Side-chain substitutions in a nanobody against YcfA

The target is the bacterial predicted RNA-binding protein YcfA, of the HicA-like mRNA interferase family.

Target sequence: MSPKRPTETPKEVIRRLLADGWTERRGKGDHRNFVKPGHGVVTVDTGVREIPIGTLRNIYRVAGWPW

Starting nanobody, numbered sequentially along the chain: QVQLVESGGGLVQAGDSLRLSCAASGRLFSDDVVAWFRQAPGKEREFVAAILWGGGDTYYADSVRGRFTISKDNAKNTVNLRMNSLKSEDTAIYYCAAIKGAAALNVDVEGDYNYWGQGTQVTVSS

Folding the sequences together gives this model.
Amino acid sequence: MSPKRPTETPKEVIRRLLADGWTERRGKGDHRNFVKPGHGVVTVDTGVREIPIGTLRNIYRVAGWPW
Amino acid sequence: QVQLVESGGGLVQAGDSLRLSCAASGRLFSDDVVAWFRQAPGKEREFVAAILWGGGDTYYADSVRGRFTISKDNAKNTVNLRMNSLKSEDTAIYYCAAIKGAAALNVDVEGDYNYWGQGTQVTVSS
């Protein structure tokens, strides 16, 4: 019954967002905001070692990435 | 915890302009998104416009792009919708909505918004 998917770090997700054409906007503290025309807003909490799996799945949904 | 109160609705003629205001009674942070949705009689509520509080990025439904402008006023803690060149199909109840604390948001999906105002009626007559 183990999860099918490993977690990812904030650095890994940010790198992929930037490579996929997302642009950073003003954030707050450890929270960095990313936007892309036609998609939405993704906020990455850089204060965590790994992004919680539910948050990660939501980021994939908004970014349009296959889960 | 934020409460949203819309104002500025009314009866106008086609071609007129109208300005809606959404007053927030709680702190808005850079991660927050504030949006306007509208619901015409007999239709589902639809996305109109949204603004990212921290960066100021704006988003518009295709039906209003070029005619409506969403903006924010940090000092007044308000979000405004300036509606120009109004048409009869813009007749609707306009709702202010906000999401706080979400890590990711499709700005045009109403189900992602946690806070809603009571709505303000806009009626455009010919």
């Amino acid at each position: 019954m183990s999860p099918k998917r490993p977690t990812e770090t904030p650095k890994e997700v940010i790198r992929r967002l930037l490579a996929d054409g997302w642009t950073e906007r003003r954030g707050k503290g450890d929270h960095r905001n990313f936007v892309k025309p036609g998609h939405g807003v993704v906020t990455v909490d850089t204060g965590v070692r790994e992004i919680p799996i539910g948050t990660l799945r939501n980021i994939y949904r908004v970014a349009g990435w296959p889960w | 915890q934020v409460q949203l109160v819309e104002s500025g609705g009314g009866l106008v003629q086609a071609g007129d302009s109208l300005r809606l205001s959404c007053a927030a009674s709680g702190r808005l942070f850079s991660d927050d998104v504030v949006a306007w949705f509208r619901q015409a009689p007999g239709k589902e509520r639809e996305f109109v416009a949204a603004i990212l509080w921290g960066g100021g990025d704006t988003y518009y439904a295709d039906s209003v792009r070029g005619r409506f402008t969403i903006s924010k006023d940090n000092a007044k803690n308000t979000v405004n919708l300036r509606m120009n060149s109004l048409k009869s199909e813009d007749t609707a109840i306009y709702y202010c909505a906000a999401i706080k604390g979400a890590a990711a948001l499709n700005v045009d999906v109403e189900g992602d918004y946690n806070y809603w105002g009571q709505g303000t009626q806009v009626t455009v007559s010919s």

All structures and binding effects described here are computed, and none has been measured.

Candidate 1. The nanobody takes two substitutions, Asp31 to Thr in CDR1 and Leu52 to Phe in CDR2, and predicted affinity falls. Asp31 hydrogen-bonds to the target's His31 and Asn33, while Leu52 rests against target Val41. The candidate has no reliable docked structure, so either lost hydrogen bonds or a crowded ring could be responsible. The starting design remains the parent sequence.

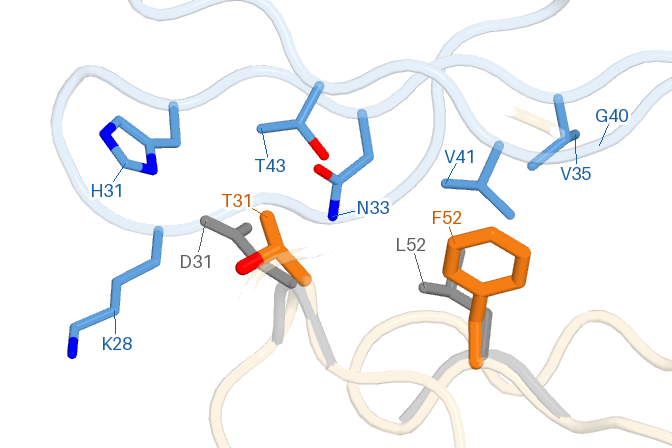
Asp31 to Thr and Leu52 to Phe, laid onto the parent's pose near target His31, Asn33 and Val41, with old side chains gray, new ones orange and target residues blue. Dashes in these pictures mark polar contacts in a single prediction; a bond that most other predictions lack is treated as absent in the text.

Candidate 2. Changing Val107 to Leu in CDR3 gives a poorer predicted binder. The valine only grazes target His39, Gly40 and Val41, and with leucine the complex cannot be modelled confidently. Such light contacts do not explain the loss. Valine stays.

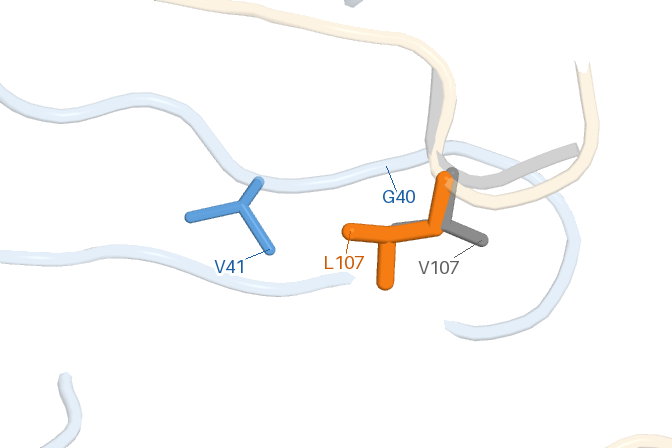
Val107 to Leu, beside target Gly40 and Val41.

Candidate 3. With Gly54 to Leu in CDR2 and Ala103 to Ser in CDR3, predicted affinity rises. Where glycine merely brushes target Arg26, leucine lies against the loop residues Gly27 and Lys28. Ser103 keeps the backbone hydrogen bond to target Thr43, touches Thr55 and adds a hydrogen bond to Asn58 in the target's helix. Together these gains appear to outweigh contacts that the nanobody's Phe29 and Ser30 lose with the same target loop. Both substitutions enter the parent sequence.

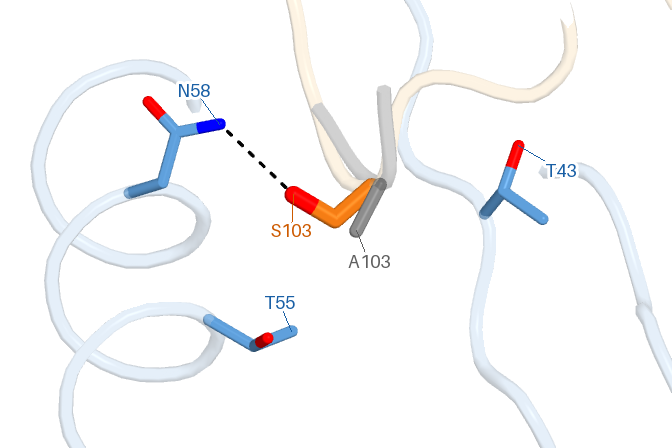
Ala103 to Ser, with target Thr43, Thr55 and Asn58.

Candidate 4. Asp57 to Val in CDR2 is paired with Leu105 to Gln in CDR3, and predicted affinity decreases. Valine still touches target Arg25 but cannot form the aspartate's salt bridge. Glutamine keeps the backbone bond to target Val41 while giving up leucine's hydrophobic packing there, and the nanobody's Ser103 loses its bond to target Asn58. Any of these losses could contribute, and neither substitution is kept.

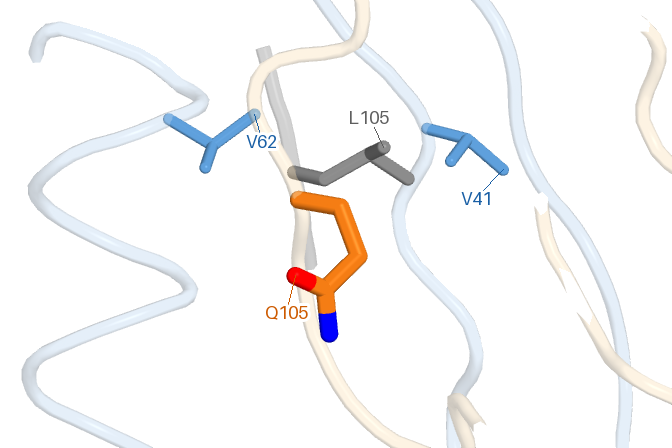
Leu105 to Gln, near target Val41 and Val62.

Candidate 5. Ser30 to Gly in CDR1, together with Ser103 to Thr, makes a much poorer predicted binder. Ser30 has only a glancing contact with target Lys28, and glycine forms a backbone hydrogen bond to target Asn33. Thr103 retains the contacts with target Thr43 and Thr55 but loses the bond to Asn58, perhaps because its extra methyl misdirects the hydroxyl. A looser CDR1 could also be costly. New contacts from the nanobody's Asp31 and Leu54 do not compensate, and the parent sequence stands.

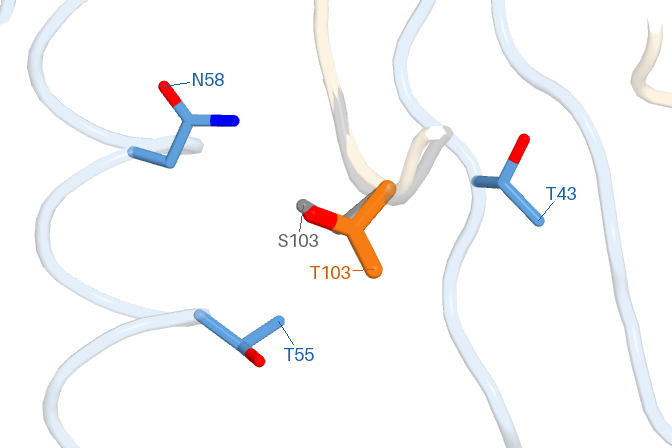
Ser103 to Thr, with target Thr43, Thr55 and Asn58.

Candidate 6. After Val33 to Ile in CDR1, predicted affinity is essentially unchanged. Valine makes no consistent contact with the target, whereas the longer isoleucine reaches its Val41. An added contact does not always bring a benefit, and the parent sequence keeps valine.

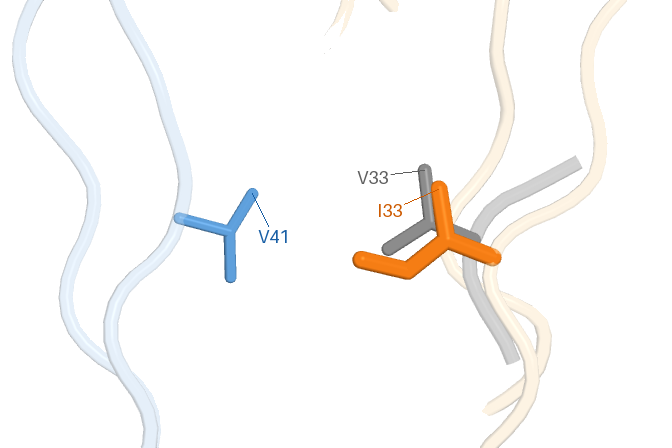
Val33 to Ile, beside target Val41.

Candidate 7. Combining Leu54 to Gln with Ser103 to Leu sends predicted affinity down sharply. No dependable binding arrangement emerges, so the new contacts are unknown. Glutamine puts a polar group where leucine packs against target Gly27 and Lys28, while Leu103 is bulky and has no hydroxyl to offer target Asn58. Both substitutions are dropped.

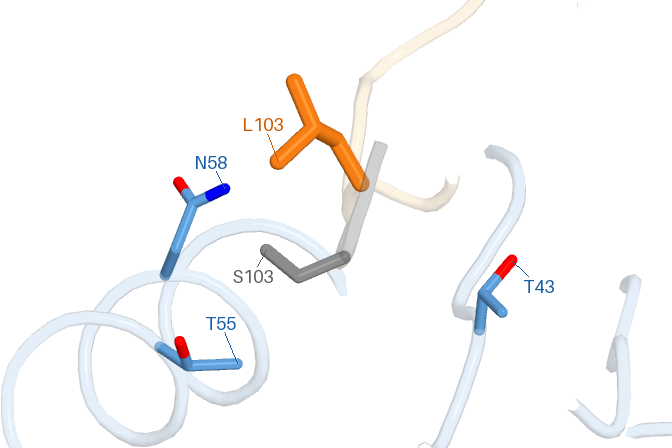
Ser103 to Leu, with target Thr43, Thr55 and Asn58.

Candidate 8. This candidate carries Leu54 to Asp and, in CDR3, Ala102 to Tyr, and is a poorer predicted binder. Aspartate only skims target Arg26 and Lys28, so their opposite charge seems no replacement for leucine's packing. Tyr102 lies against target Val41 and Thr43, but alanine's backbone hydrogen bond to Thr43 is gone. Neither substitution goes forward.

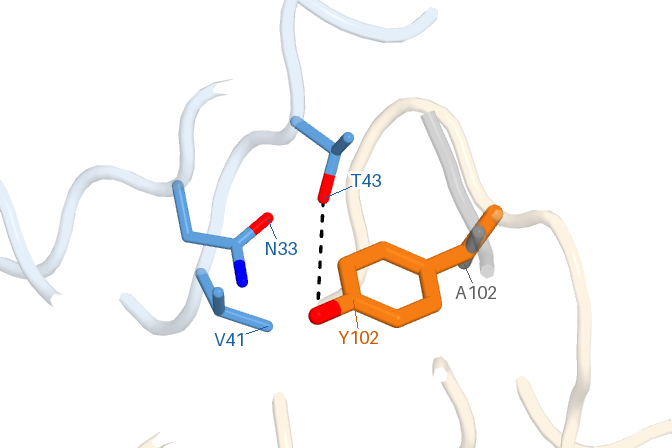
Ala102 to Tyr, near target Asn33, Val41 and Thr43.

Candidate 9. On changing Asp57 to Ser alone, predicted affinity falls steeply. Aspartate both packs against target Arg25 and pairs with its positive charge, and with serine the modelled placement becomes unreliable. The salt bridge is probably an anchor. The milder loss in candidate 4, where valine still touches Arg25, hints that packing matters too. Asp57 stays.

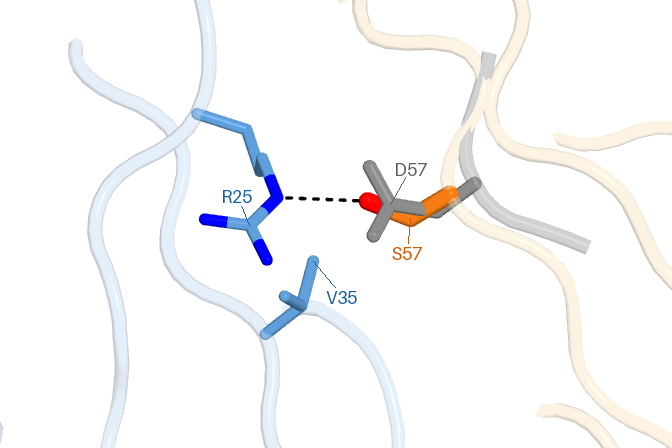
Asp57 to Ser, with target Arg25 and Val35.

Candidate 10. Two neighbors in CDR3 change, Leu105 to Tyr and Asn106 to Phe, and predicted affinity increases greatly. Tyrosine preserves leucine's backbone bond and packing with target Val41. Phenylalanine keeps asparagine's contact with target Val62 and extends to Gly40, whose lack of a side chain leaves room for a ring. Better burial of this nonpolar surface is a likely reason, though the two effects cannot be separated. The nanobody's Asp57 loses its packing on target Arg25 but keeps the salt bridge. This becomes the parent sequence.

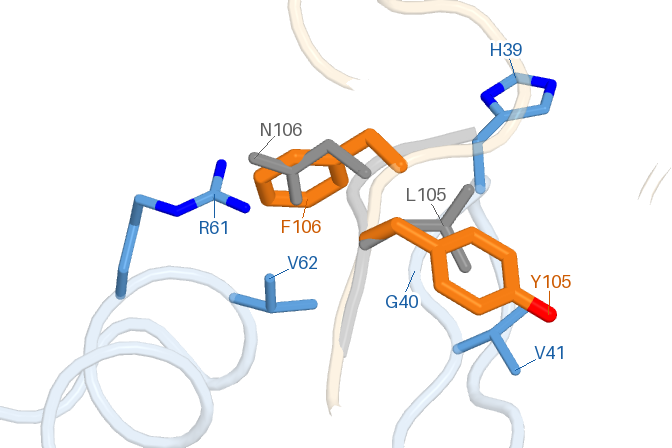
Leu105 to Tyr and Asn106 to Phe, with target Gly40, Val41 and Val62.

Candidate 11. Tyr105 to Phe leaves predicted affinity about level. Both residues make the same backbone bond and packing contact with target Val41, which suggests that the hydroxyl adds little. Tyrosine is retained.

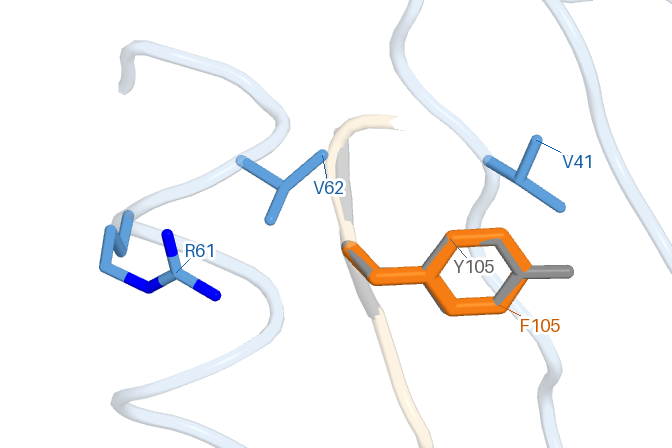
Tyr105 to Phe, near target Val41, Arg61 and Val62.

Candidate 12. When Leu54 to Gln accompanies Phe106 to Trp, predicted affinity decreases. Glutamine holds on to target Lys28 but loses Gly27. Tryptophan adds target Gly38 and His39 to the Gly40 and Val62 that phenylalanine covers. Either the wider coverage fails to offset the change at position 54, or the larger ring fits less well. The parent sequence is unchanged.

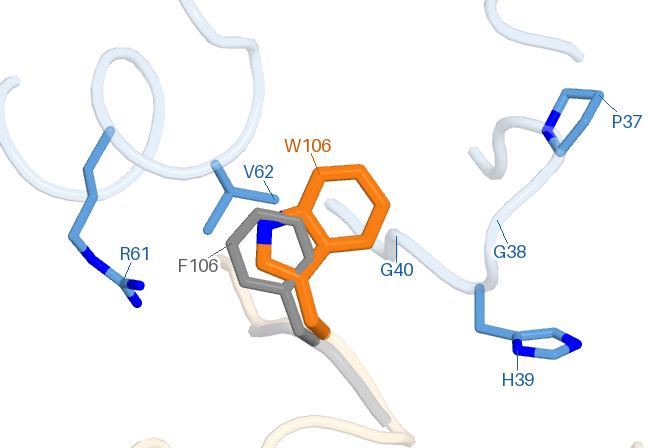
Phe106 to Trp, with target Gly38, His39, Gly40 and Val62.

Candidate 13. Gly55 to Ile in CDR2 yields a better predicted binder. Glycine hardly reaches target Arg26, whereas isoleucine packs against Arg25 and Asn33. Arginine has a nonpolar stem below its charged tip, and covering it may explain the gain, which comes even though the nanobody's Leu54 slips off target Gly27. Ile55 joins the parent sequence.

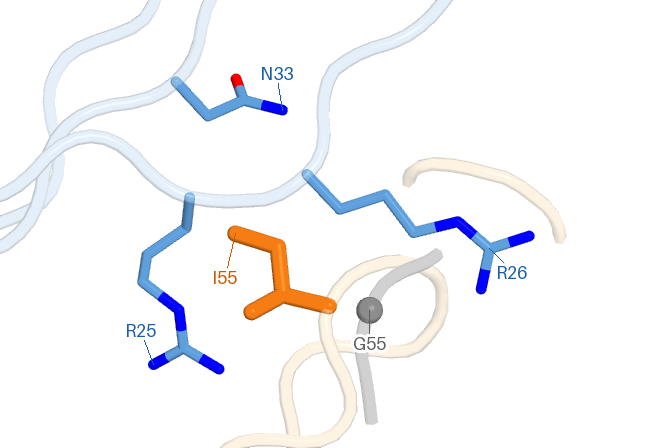
Gly55 to Ile, with target Arg25, Arg26 and Asn33.

Candidate 14. With Asp32 to Ser and Val33 to Ala, both in CDR1, predicted affinity rises. Neither position contacts the target consistently before or after, although the nanobody's Leu54 regains target Gly27. The effect is presumably indirect, perhaps because smaller side chains let the neighboring loops settle differently. Both are carried forward.

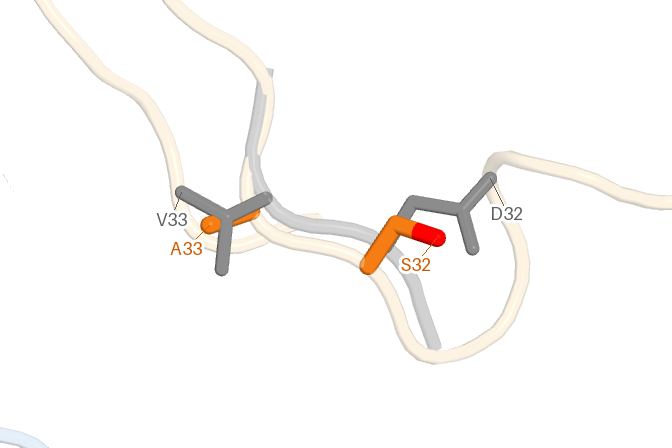
Asp32 to Ser and Val33 to Ala, with no target residue close enough to be drawn.

Candidate 15. Leu52 to Asp and Val107 to Gln together produce a far poorer predicted binder. In the parent sequence, Leu52 sits against target Val41, and Val107 now has both packing and a backbone hydrogen bond with target His39. The candidate cannot be placed on the target with confidence. Burying a charge against Val41 would be costly, and glutamine may unsettle the His39 contact. Both are discarded.

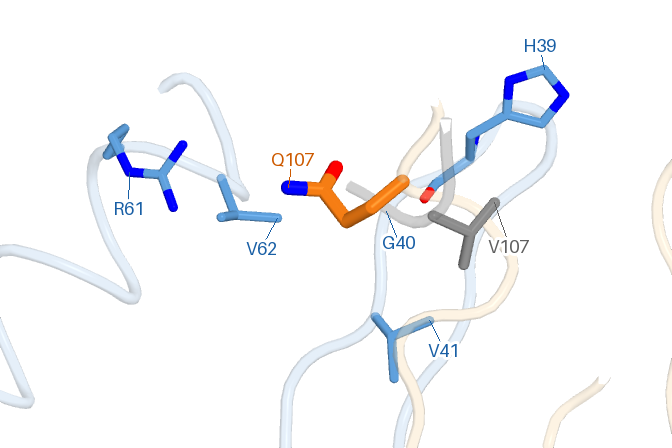
Val107 to Gln, laid onto the parent's pose near target His39, Gly40 and Val41.

Candidate 16. Predicted affinity responds to Ser103 to Gly and Phe106 to Thr by falling. Glycine keeps the backbone bond to target Thr43 but loses the hydrogen bond to Asn58. Threonine only grazes the target Gly40 and Val62 surface that phenylalanine covers. The nanobody's Val107 and Asp108 also lose their hydrogen bonds to target His39, suggesting that this stretch of CDR3 shifts. Neither substitution is adopted.

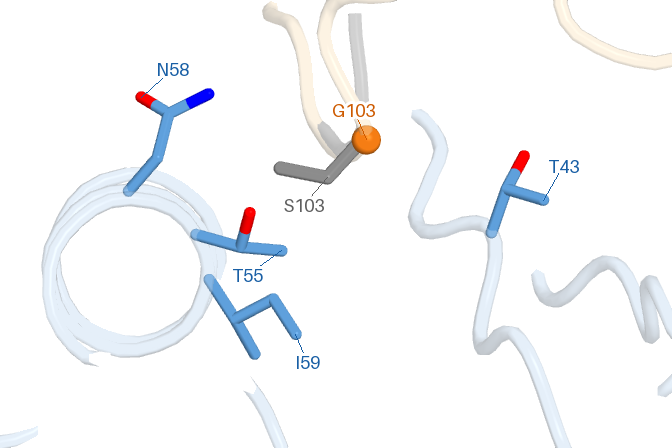
Ser103 to Gly, with target Thr43, Thr55, Asn58 and Ile59.

The best design is candidate 14, a far better predicted binder than the start, with a confidently modelled interface. It carries Ser32, Ala33, Leu54, Ile55, Ser103, Tyr105 and Phe106.

Final sequence: QVQLVESGGGLVQAGDSLRLSCAASGRLFSDSAVAWFRQAPGKEREFVAAILWLIGDTYYADSVRGRFTISKDNAKNTVNLRMNSLKSEDTAIYYCAAIKGASAYFVDVEGDYNYWGQGTQVTVSS

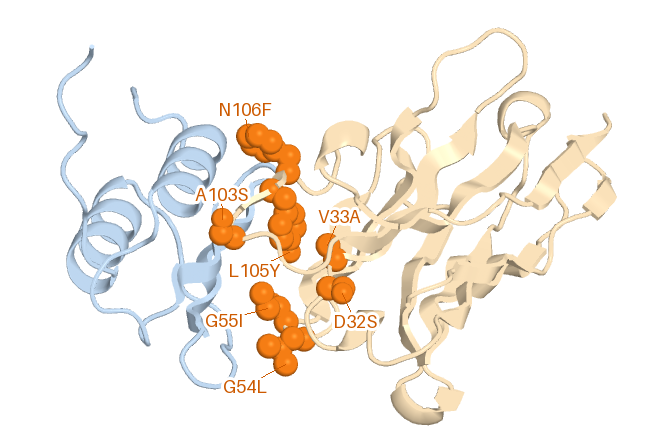
The whole final complex, with the target pale blue, the nanobody pale orange and side chains that differ from the start as orange spheres.

The predictions favor a CDR3 that runs along the target's strand, with backbone hydrogen bonds from nanobody positions 103, 105 and 107 to target Thr43, Val41 and His39. The preferred side chains are serine at 103 to reach target Asn58, tyrosine or phenylalanine at 105 against Val41, phenylalanine at 106 over Gly40 and Val62, and valine at 107. The nanobody's Ala104 nestles among target Val42, Asn58, Ile59 and Val62, its Tyr59 and Asp108 meet His39, and its Asp112 pairs with Arg61, though these four positions are untested.

In CDR2, the predictions favor leucine at 52 against target Val41, leucine at 54 along the Arg26–Gly27 loop, isoleucine at 55 against Arg25 and Asn33, and aspartate at 57 for the Arg25 salt bridge. In CDR1 they favor the small pair Ser32 and Ala33.

The clearest things to avoid are removing Asp57 and enlarging Val107 to leucine. Polar replacements at 52, 54, 105 or 107, and departures from Ser103 or Phe106, also accompany lower predicted affinity, but only in paired substitutions, so their individual costs remain uncertain.